# A nanobody against a bacterial SH3 domain protein

The target was a histone acetyltransferase Rv0428c-like SH3 domain-containing protein from Microbacteriaceae, possibly represented here by just one domain.

Target sequence: MSSAAAAAARFVTEAAIGTRVVVRRTIEGGVTDAVGYLRACGPVDCVVETKRGLVTIVLAEIVAAKEVPPPPAPRAPRHPFAD

Starting nanobody (VHH): EVQLLESGGGLVQPGGSLRLSCAASGFTINDYVMSWVRQAPGKGPEWVSGILRGSDAGYYAASVKGRFTISRDNSKNTLYLQMNSLRAEDTAVYYCAREAHKGGRAEYDPRGQGTLVTVSS

Predicted complex (target, then binder):
């Protein structure tokens, strides 16, 4: 339903910079999520800072988006066998 | 042929300012997400700033936010980085880069030879 995708794009374009979001977008072969902090939004793209780096997302490819709560307080527990 | 030519680097004292330029040819700069990336001696590349397609507003690494300003002049097909309040840790070769999309992930290609910024007292 295209109204859900339109609402998701509106959410991203209206959200304050720095809002923590999850953005689901189409890709070749399926969909993928970017989780992180909204850093920029222009007329055709937005940028989300994920733990793995910046992701540039084309607004027209967004299928769902919402604000998410901040991650737990920073703590880096280590497993005995790092992965 | 796509080309990027960085200029404007030099030696500057801490607290000083420089303006970097990146002249682009072979493509229209406003049609791409453009970035500045720097590489300090002995370190890997560090993303500094970007500017989205059709946007006047930039976005920045935390280490430079409030001190650096990215902009472009579409009539000159040129990207700029105004660097204020420079610090020793800003010493690096600075490259401009066109963002290429690969599976939705940004990659930087091409880039020029860079311009050296040295911040030293």
């Amino acid at each position: 339903m295209s109204s859900a995708a339109a609402a998701a794009a509106r959410f991203v374009t209206e959200a304050a910079i720095g809002t923590r979001v999850v953005v689901r977008r189409t890709i070749e072969g399926g969909v993928t999520d970017a989780v992180g902090y909204l850093r920029a939004c222009g007329p055709v793209d937005c940028v989300v800072e994920t733990k793995r780096g910046l992701v540039t997302i084309v607004l027209a490819e967004i299928v769902a988006a919402k604000e998410v709560p901040p991650p737990p307080a920073p703590r880096a527990p280590r497993h005995p066998f790092a992965d | 042929e796509v080309q990027l030519l960085e200029s404007g680097g030099g030696l500057v004292q801490p607290g000083g300012s420089l303006r970097l330029s990146c002249a682009a040819s072979g493509f229209t700069i406003n049609d791409y997400v453009m970035s500045w990336v720097r590489q300090a001696p002995g370190k890997g590349p560090e993303w500094v700033s970007g500017i989205l397609r059709g946007s006047d507003a930039g976005y920045y690494a935390a280490s430079v936010k409030g001190r650096f300003t990215i902009s472009r002049d579409n009539s000159k097909n040129t990207l700029y980085l105004q660097m204020n309040s420079l610090r020793a840790e800003d010493t690096a070769v600075y490259y401009c880069a066109r963002e290429a999309h690969k599976g939705g992930r940004a990659e930087y290609d091409p880039r020029g030879q860079g311009t050296l910024v040295t911040v030293s007292s």

The site lay mainly on the target's strands, including Ala40, Cys41, Asp45, Val47 and Leu54 to Thr56, together with the loop from Gly42 to Val44. Residues are numbered sequentially along each chain, without an antibody numbering scheme. All structures and binding effects were computed and would need experiments to confirm them.

In the starting binder, framework Trp47 rested against target Leu54. In CDR2, Leu52 and Tyr59 covered target Ala40, Val47 and their neighbours, while binder Arg53 lay against target Val44 and formed a salt bridge with target Asp45. In CDR3, Glu99 hydrogen-bonded to target Thr56, and binder His101 leaned on the same residue. Each candidate was compared with its parent, the best design up to that point.

## CDR3 and the strand around target Thr56

Candidate 1 carried p.Gly54Asn/p.Ala106Val, and its predicted target engagement was reduced relative to the parent. Binder Asn54 only grazed target Pro43, as glycine had. Binder Val106 brushed target Leu54 and Thr56, where alanine had made no lasting contact, but binder Leu52 lost its packing against target Val47. The loss could not be assigned to either replacement, and neither was kept.

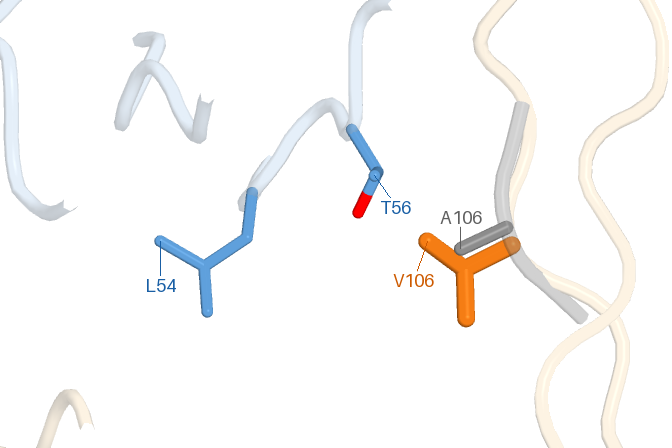
The replacement p.Ala106Val beside target Leu54 and Thr56, with the old side chain gray, the new one orange and target residues blue. Each close-up shows one of several predicted models, with close polar atoms joined by dashes; only those that persist from model to model count as bonds in the text.

In candidate 2, p.Ala106Thr alone rendered the modelled binder stickier toward the target. Unlike alanine, Thr106 hydrogen-bonded to the backbone of target Thr56, and the backbone of binder Gly104 gained a hydrogen bond to target Arg25. Threonine resembles valine in shape but carries a hydroxyl, which probably suited the exposed polar backbone of this strand. This candidate became the parent.

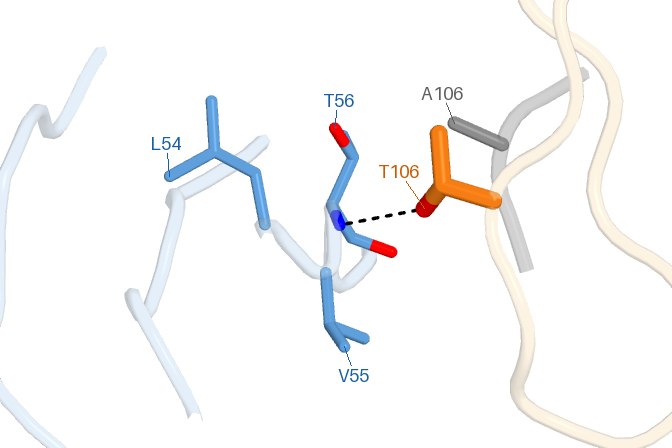
The replacement p.Ala106Thr beside target Leu54, Val55 and Thr56.

According to the structural model, p.Arg105Glu in candidate 3 left binding essentially unaffected. Binder Arg105 had sat near target Arg52, another positive charge. Glutamate removed that pairing but formed no stable contact of its own, suggesting that the repulsion had cost little. The parent was retained.

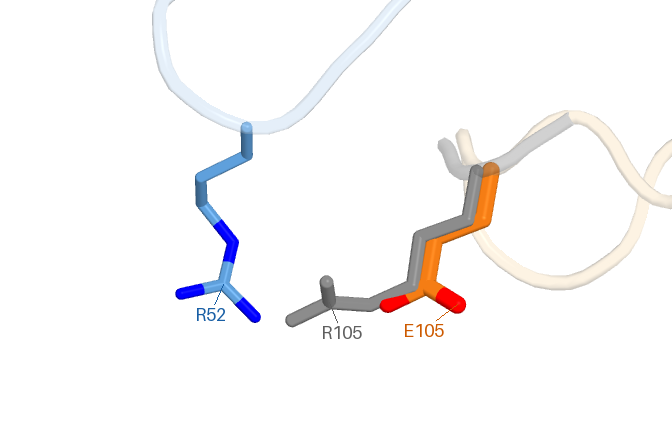
The replacement p.Arg105Glu near target Arg52.

## The binder loops facing target Asp45 and Thr56

Candidate 4 combined p.Arg53Tyr/p.Arg105Glu, which lowered predicted affinity sharply. Binder Arg53 had supplied both the salt bridge to target Asp45 and packing against target Val44. Tyrosine merely skimmed target Ala40, Asp45 and Val47, and the binder sat in a different orientation. Since Glu105 again made no lasting contact and had been neutral alone, losing Arg53 was the likely cause. The pair was discarded.

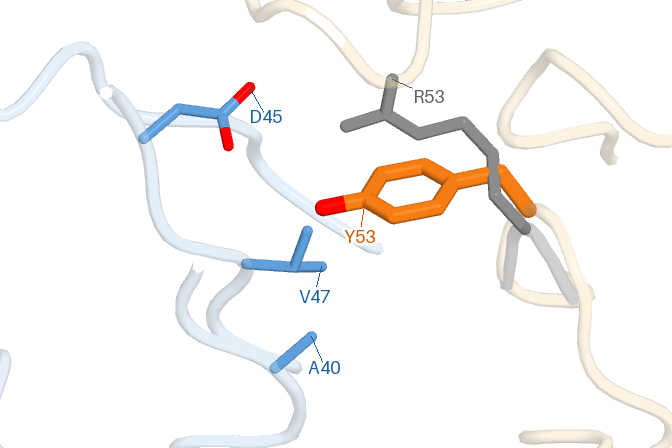
The replacement p.Arg53Tyr with target Ala40, Asp45 and Val47, the old binder superimposed on the new pose.

With p.His101Tyr/p.Thr106Ala, candidate 5 showed greatly reduced predicted engagement. Binder Tyr101 made only glancing contact with target Thr56 and Val58, whereas histidine had fitted against Thr56. Binder Ala106 could no longer hydrogen-bond to that threonine's backbone. Weakening both holds on one target residue plausibly explained the large drop, and the parent stayed.

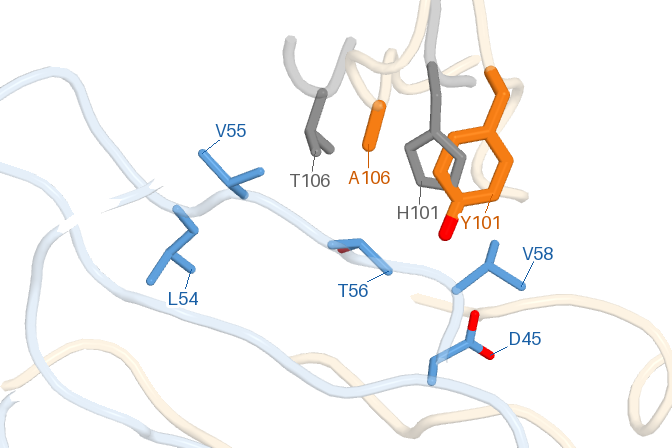
The replacements p.His101Tyr/p.Thr106Ala with target Asp45, Leu54, Val55, Thr56 and Val58.

In candidate 6, p.Arg53Ile/p.Gly103Ser was predicted to render the binder far less sticky. The binder could not be placed reliably, so its new contacts were unknown. Isoleucine could not replace arginine's charge opposite target Asp45, although a cost from changing binder Gly103, which had brushed target Ile27, was also possible. Neither replacement went forward.

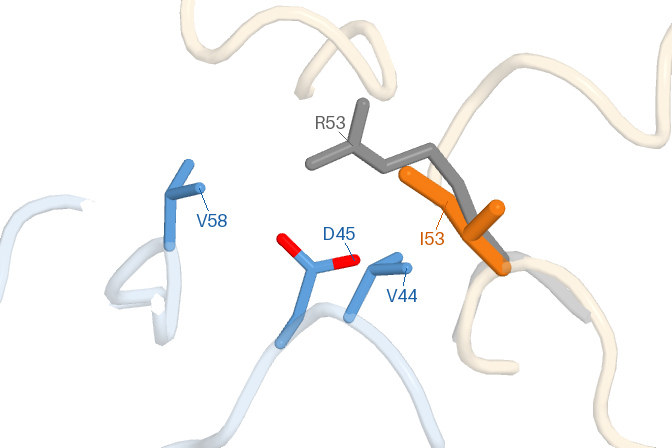
The replacement p.Arg53Ile with target Val44, Asp45 and Val58, the variant superimposed on the parent's pose.

According to the model, p.Ala57Ile/p.His101Gln in candidate 7 increased binding. Binder Ile57 lightly reached target Cys41, Gly42 and Pro43, where alanine had made no consistent contact, and binder Gln101 preserved the packing against target Thr56. Binder Ser55 also settled against target Pro43, while binder Leu52 drew away from target Asp45 and Val47. A closer fit to the target loop may have helped, but the two replacements were not separated. Both entered the new parent alongside Thr106.

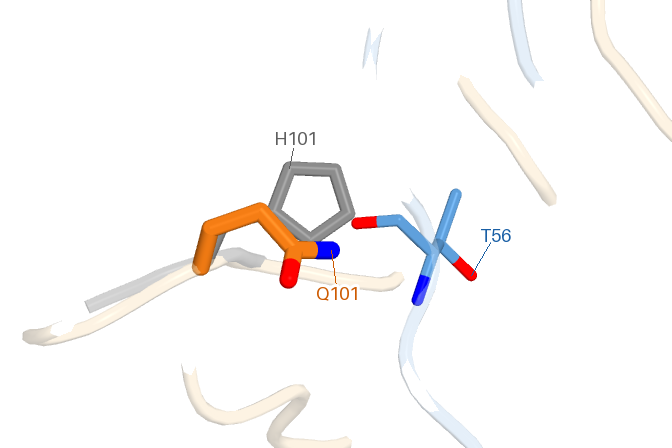
The replacement p.His101Gln beside target Thr56.

Candidate 8 introduced p.Arg105Glu into this parent and kept predicted affinity about unchanged. The glutamate now just reached target Arg52, but exchanging like charges for opposite ones produced no salt bridge. Loosely associated charges are often screened by water, which could explain the indifference. Binder Arg105 remained.

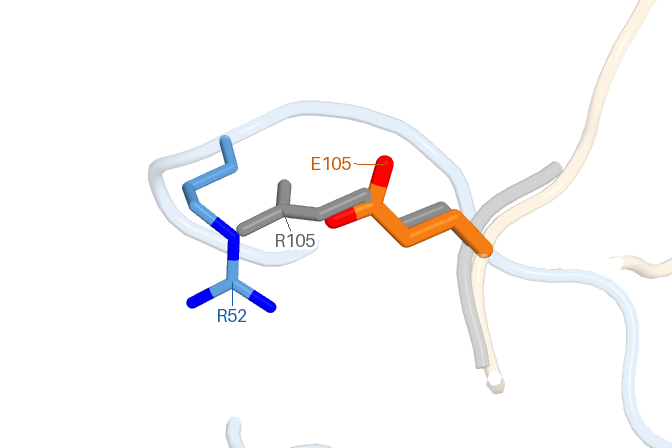
The replacement p.Arg105Glu with target Arg52.

In candidate 9, p.Gln101Leu reduced predicted engagement and was not kept. Both side chains lay against target Thr56, so the contacts alone did not explain the difference. Glutamine and histidine both carry polar groups, which may have suited the surroundings of a threonine better than leucine's hydrocarbon did.

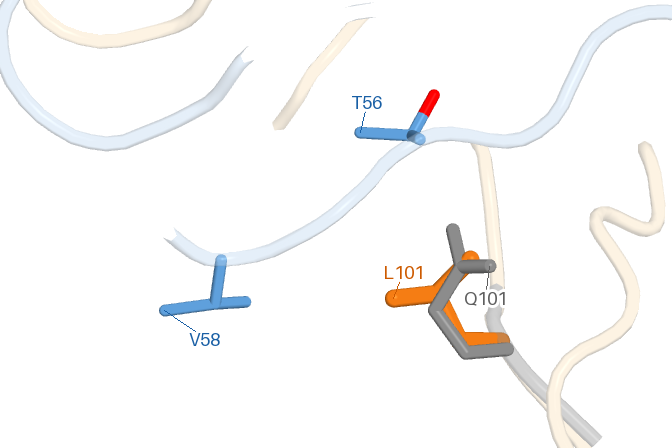
The replacement p.Gln101Leu beside target Thr56 and Val58.

The single replacement in candidate 10, p.Arg53Asn, made the modelled binder much less sticky. No dependable binding arrangement emerged. Asparagine is short and neutral, offering neither a long chain to lay against target Val44 nor a charge to pair with target Asp45. This result isolated the importance of binder Arg53, which was retained.

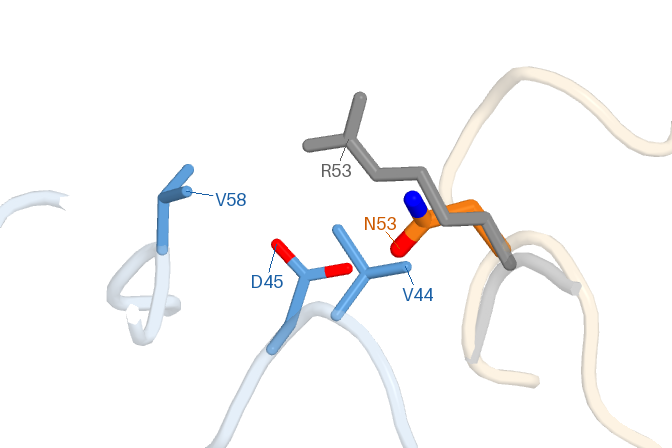
The replacement p.Arg53Asn with target Val44, Asp45 and Val58, the variant overlaid on the parent's pose.

The structural model indicated that p.Ile57Pro/p.Thr106Pro, in candidate 11, decreased binding. Binder Pro57 lost touch with the target loop and binder Ser55 left target Pro43, although binder Leu52 regained target Asp45 and Val47. Binder Pro106 only grazed target Leu54. With neither a hydroxyl nor a backbone NH, it could not donate a hydrogen bond to target Thr56. Either proline might have contributed, and both were dropped.

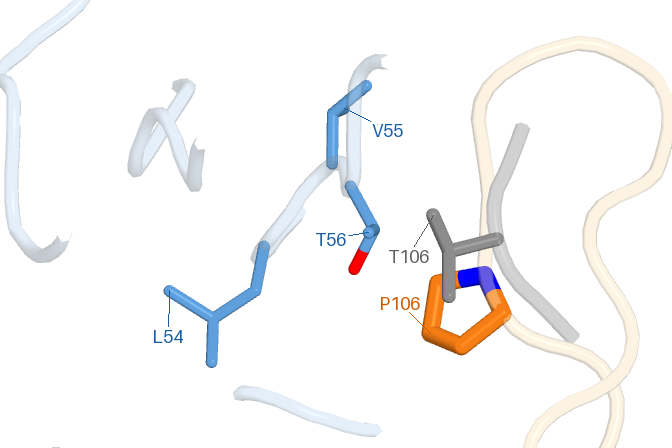
The replacement p.Thr106Pro beside target Leu54, Val55 and Thr56.

Candidate 12 carried p.Arg53Asn/p.Tyr108Ile, which lowered expected affinity steeply and was rejected. The binder's position on the target was again uncertain. Binder Tyr108 had made only marginal contact with target Leu54, and its role could not be judged, because exchanging the salt-bridging Arg53 for asparagine had already caused a large loss alone.

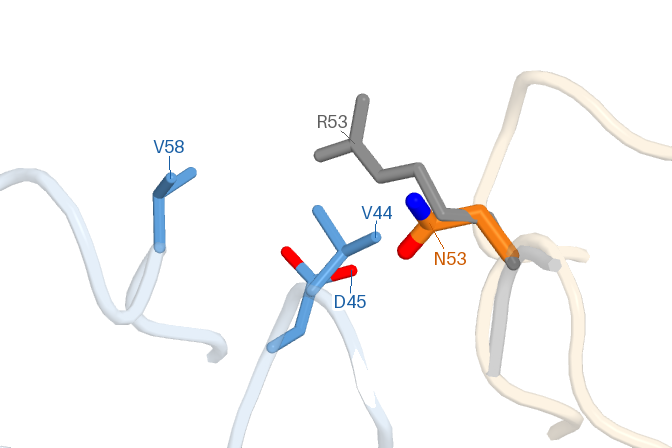
The replacement p.Arg53Asn near target Val44, Asp45 and Val58, with this variant placed in the parent's pose.

## CDR2 and the loop at target Pro43 and Val44

In candidate 13, p.Gly54Tyr improved predicted engagement relative to the parent. Glycine had scarcely reached target Pro43, whereas tyrosine packed against target Val44. The aromatic ring probably helped by covering nonpolar surface on the same valine that binder Arg53 contacted. Tyr54 joined Ile57, Gln101 and Thr106 in the new parent.

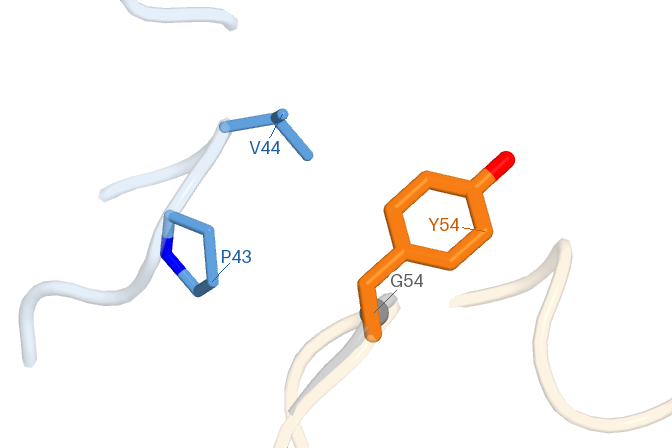
The replacement p.Gly54Tyr beside target Pro43 and Val44.

In candidate 14, p.Ser55Phe rendered the modelled binder far less sticky. Phenylalanine still met target Pro43, as serine had, but the binder shifted and its Gln101 lost the packing against target Thr56. The ring apparently needed more room than this position allowed, disturbing a contact in another binder loop. Ser55 was kept.

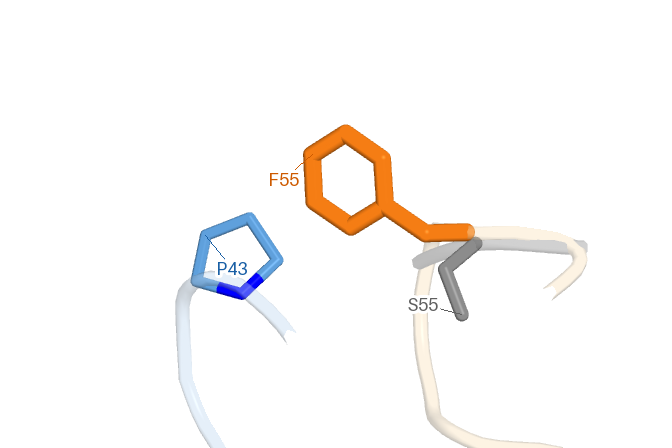
The replacement p.Ser55Phe beside target Pro43.

## Side chains near target Thr56, Cys41 and Arg52

According to the model, p.Gln101His in candidate 15 left binding much as it was. The restored histidine rested against target Thr56 just as glutamine had. This suggested that candidate 7 had owed more to Ile57 than to Gln101, although the parent had since changed. Glutamine stayed.

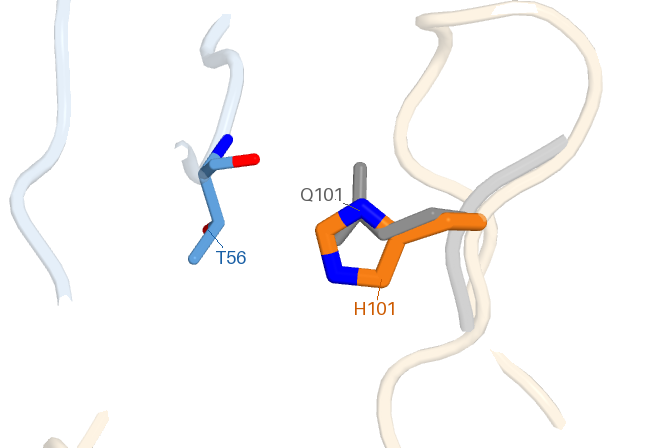
The replacement p.Gln101His beside target Thr56.

Candidate 16, p.Ile57Pro, kept computed affinity roughly unchanged. Proline gave up isoleucine's light contacts, by now with target Ala40, Cys41 and Gly42. Binder Ser55 left target Pro43 while binder Leu52 recovered target Asp45 and Val47, perhaps an even exchange. The result pointed to Pro106 as the likelier liability in candidate 11, and the parent was retained.

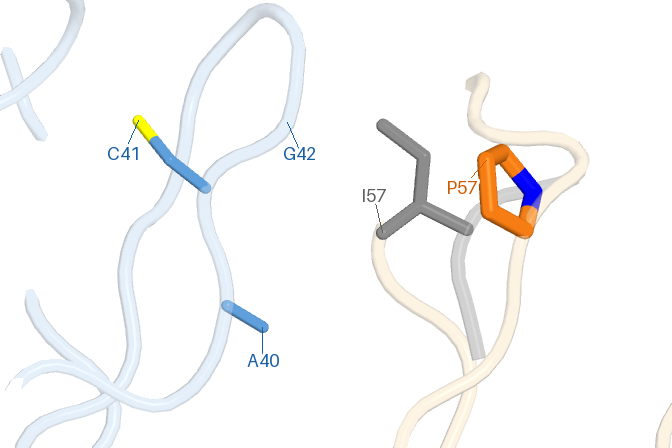
The replacement p.Ile57Pro near target Ala40, Cys41 and Gly42.

With p.Arg105Tyr, candidate 17 showed predicted engagement comparable to the parent's. Binder Arg105 had no persistent contact in this parent, whereas tyrosine hydrogen-bonded to target Arg52. That bond may have done little more than replace bonds to water, and the replacement was not adopted.

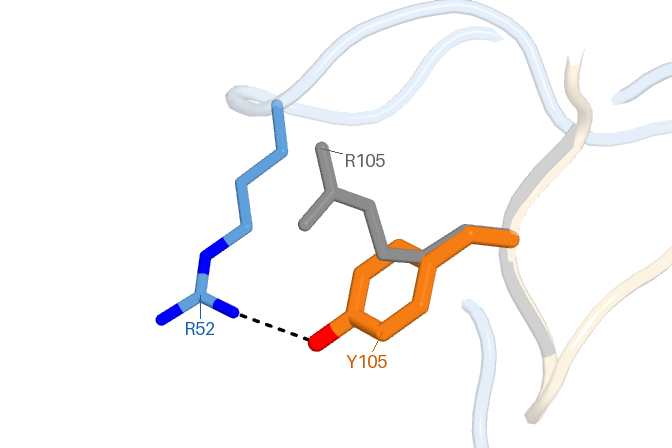
The replacement p.Arg105Tyr beside target Arg52.

## The interface as a whole

The best design was candidate 13, carrying p.Gly54Tyr/p.Ala57Ile/p.His101Gln/p.Ala106Thr. Its predicted binding was far better than that of the starting nanobody, and its interface was modelled with confidence.

Final sequence: EVQLLESGGGLVQPGGSLRLSCAASGFTINDYVMSWVRQAPGKGPEWVSGILRYSDIGYYAASVKGRFTISRDNSKNTLYLQMNSLRAEDTAVYYCAREAQKGGRTEYDPRGQGTLVTVSS

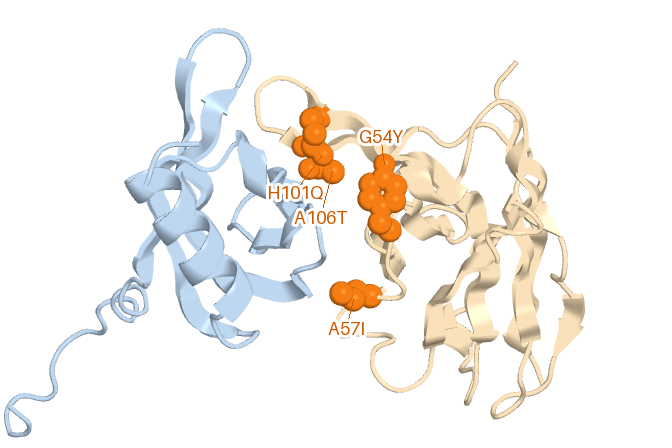
The whole final complex, with the target pale blue, the binder pale orange and side chains that differ from the start as orange spheres.

The predictions favored a binder that held both the target's Pro43 to Asp45 segment and its Thr56 strand. In CDR2, this meant arginine at position 53 opposite target Asp45, tyrosine at 54 over target Val44, and a small residue such as serine at 55 against target Pro43. In CDR3, it meant threonine at 106 to bond with the target backbone, and a moderately sized polar residue, glutamine or histidine, at 101. Binder Trp47, Leu52, Tyr59, Glu99 and Gly104 also carried contacts but were never varied.

Binder position 57 accepted either isoleucine or proline, and neither charge reversal nor a new hydrogen bond at 105 brought a predicted gain. The changes to avoid in the binder were removing Arg53, adding bulk at 55, placing leucine at 101 and giving up the hydroxyl at 106.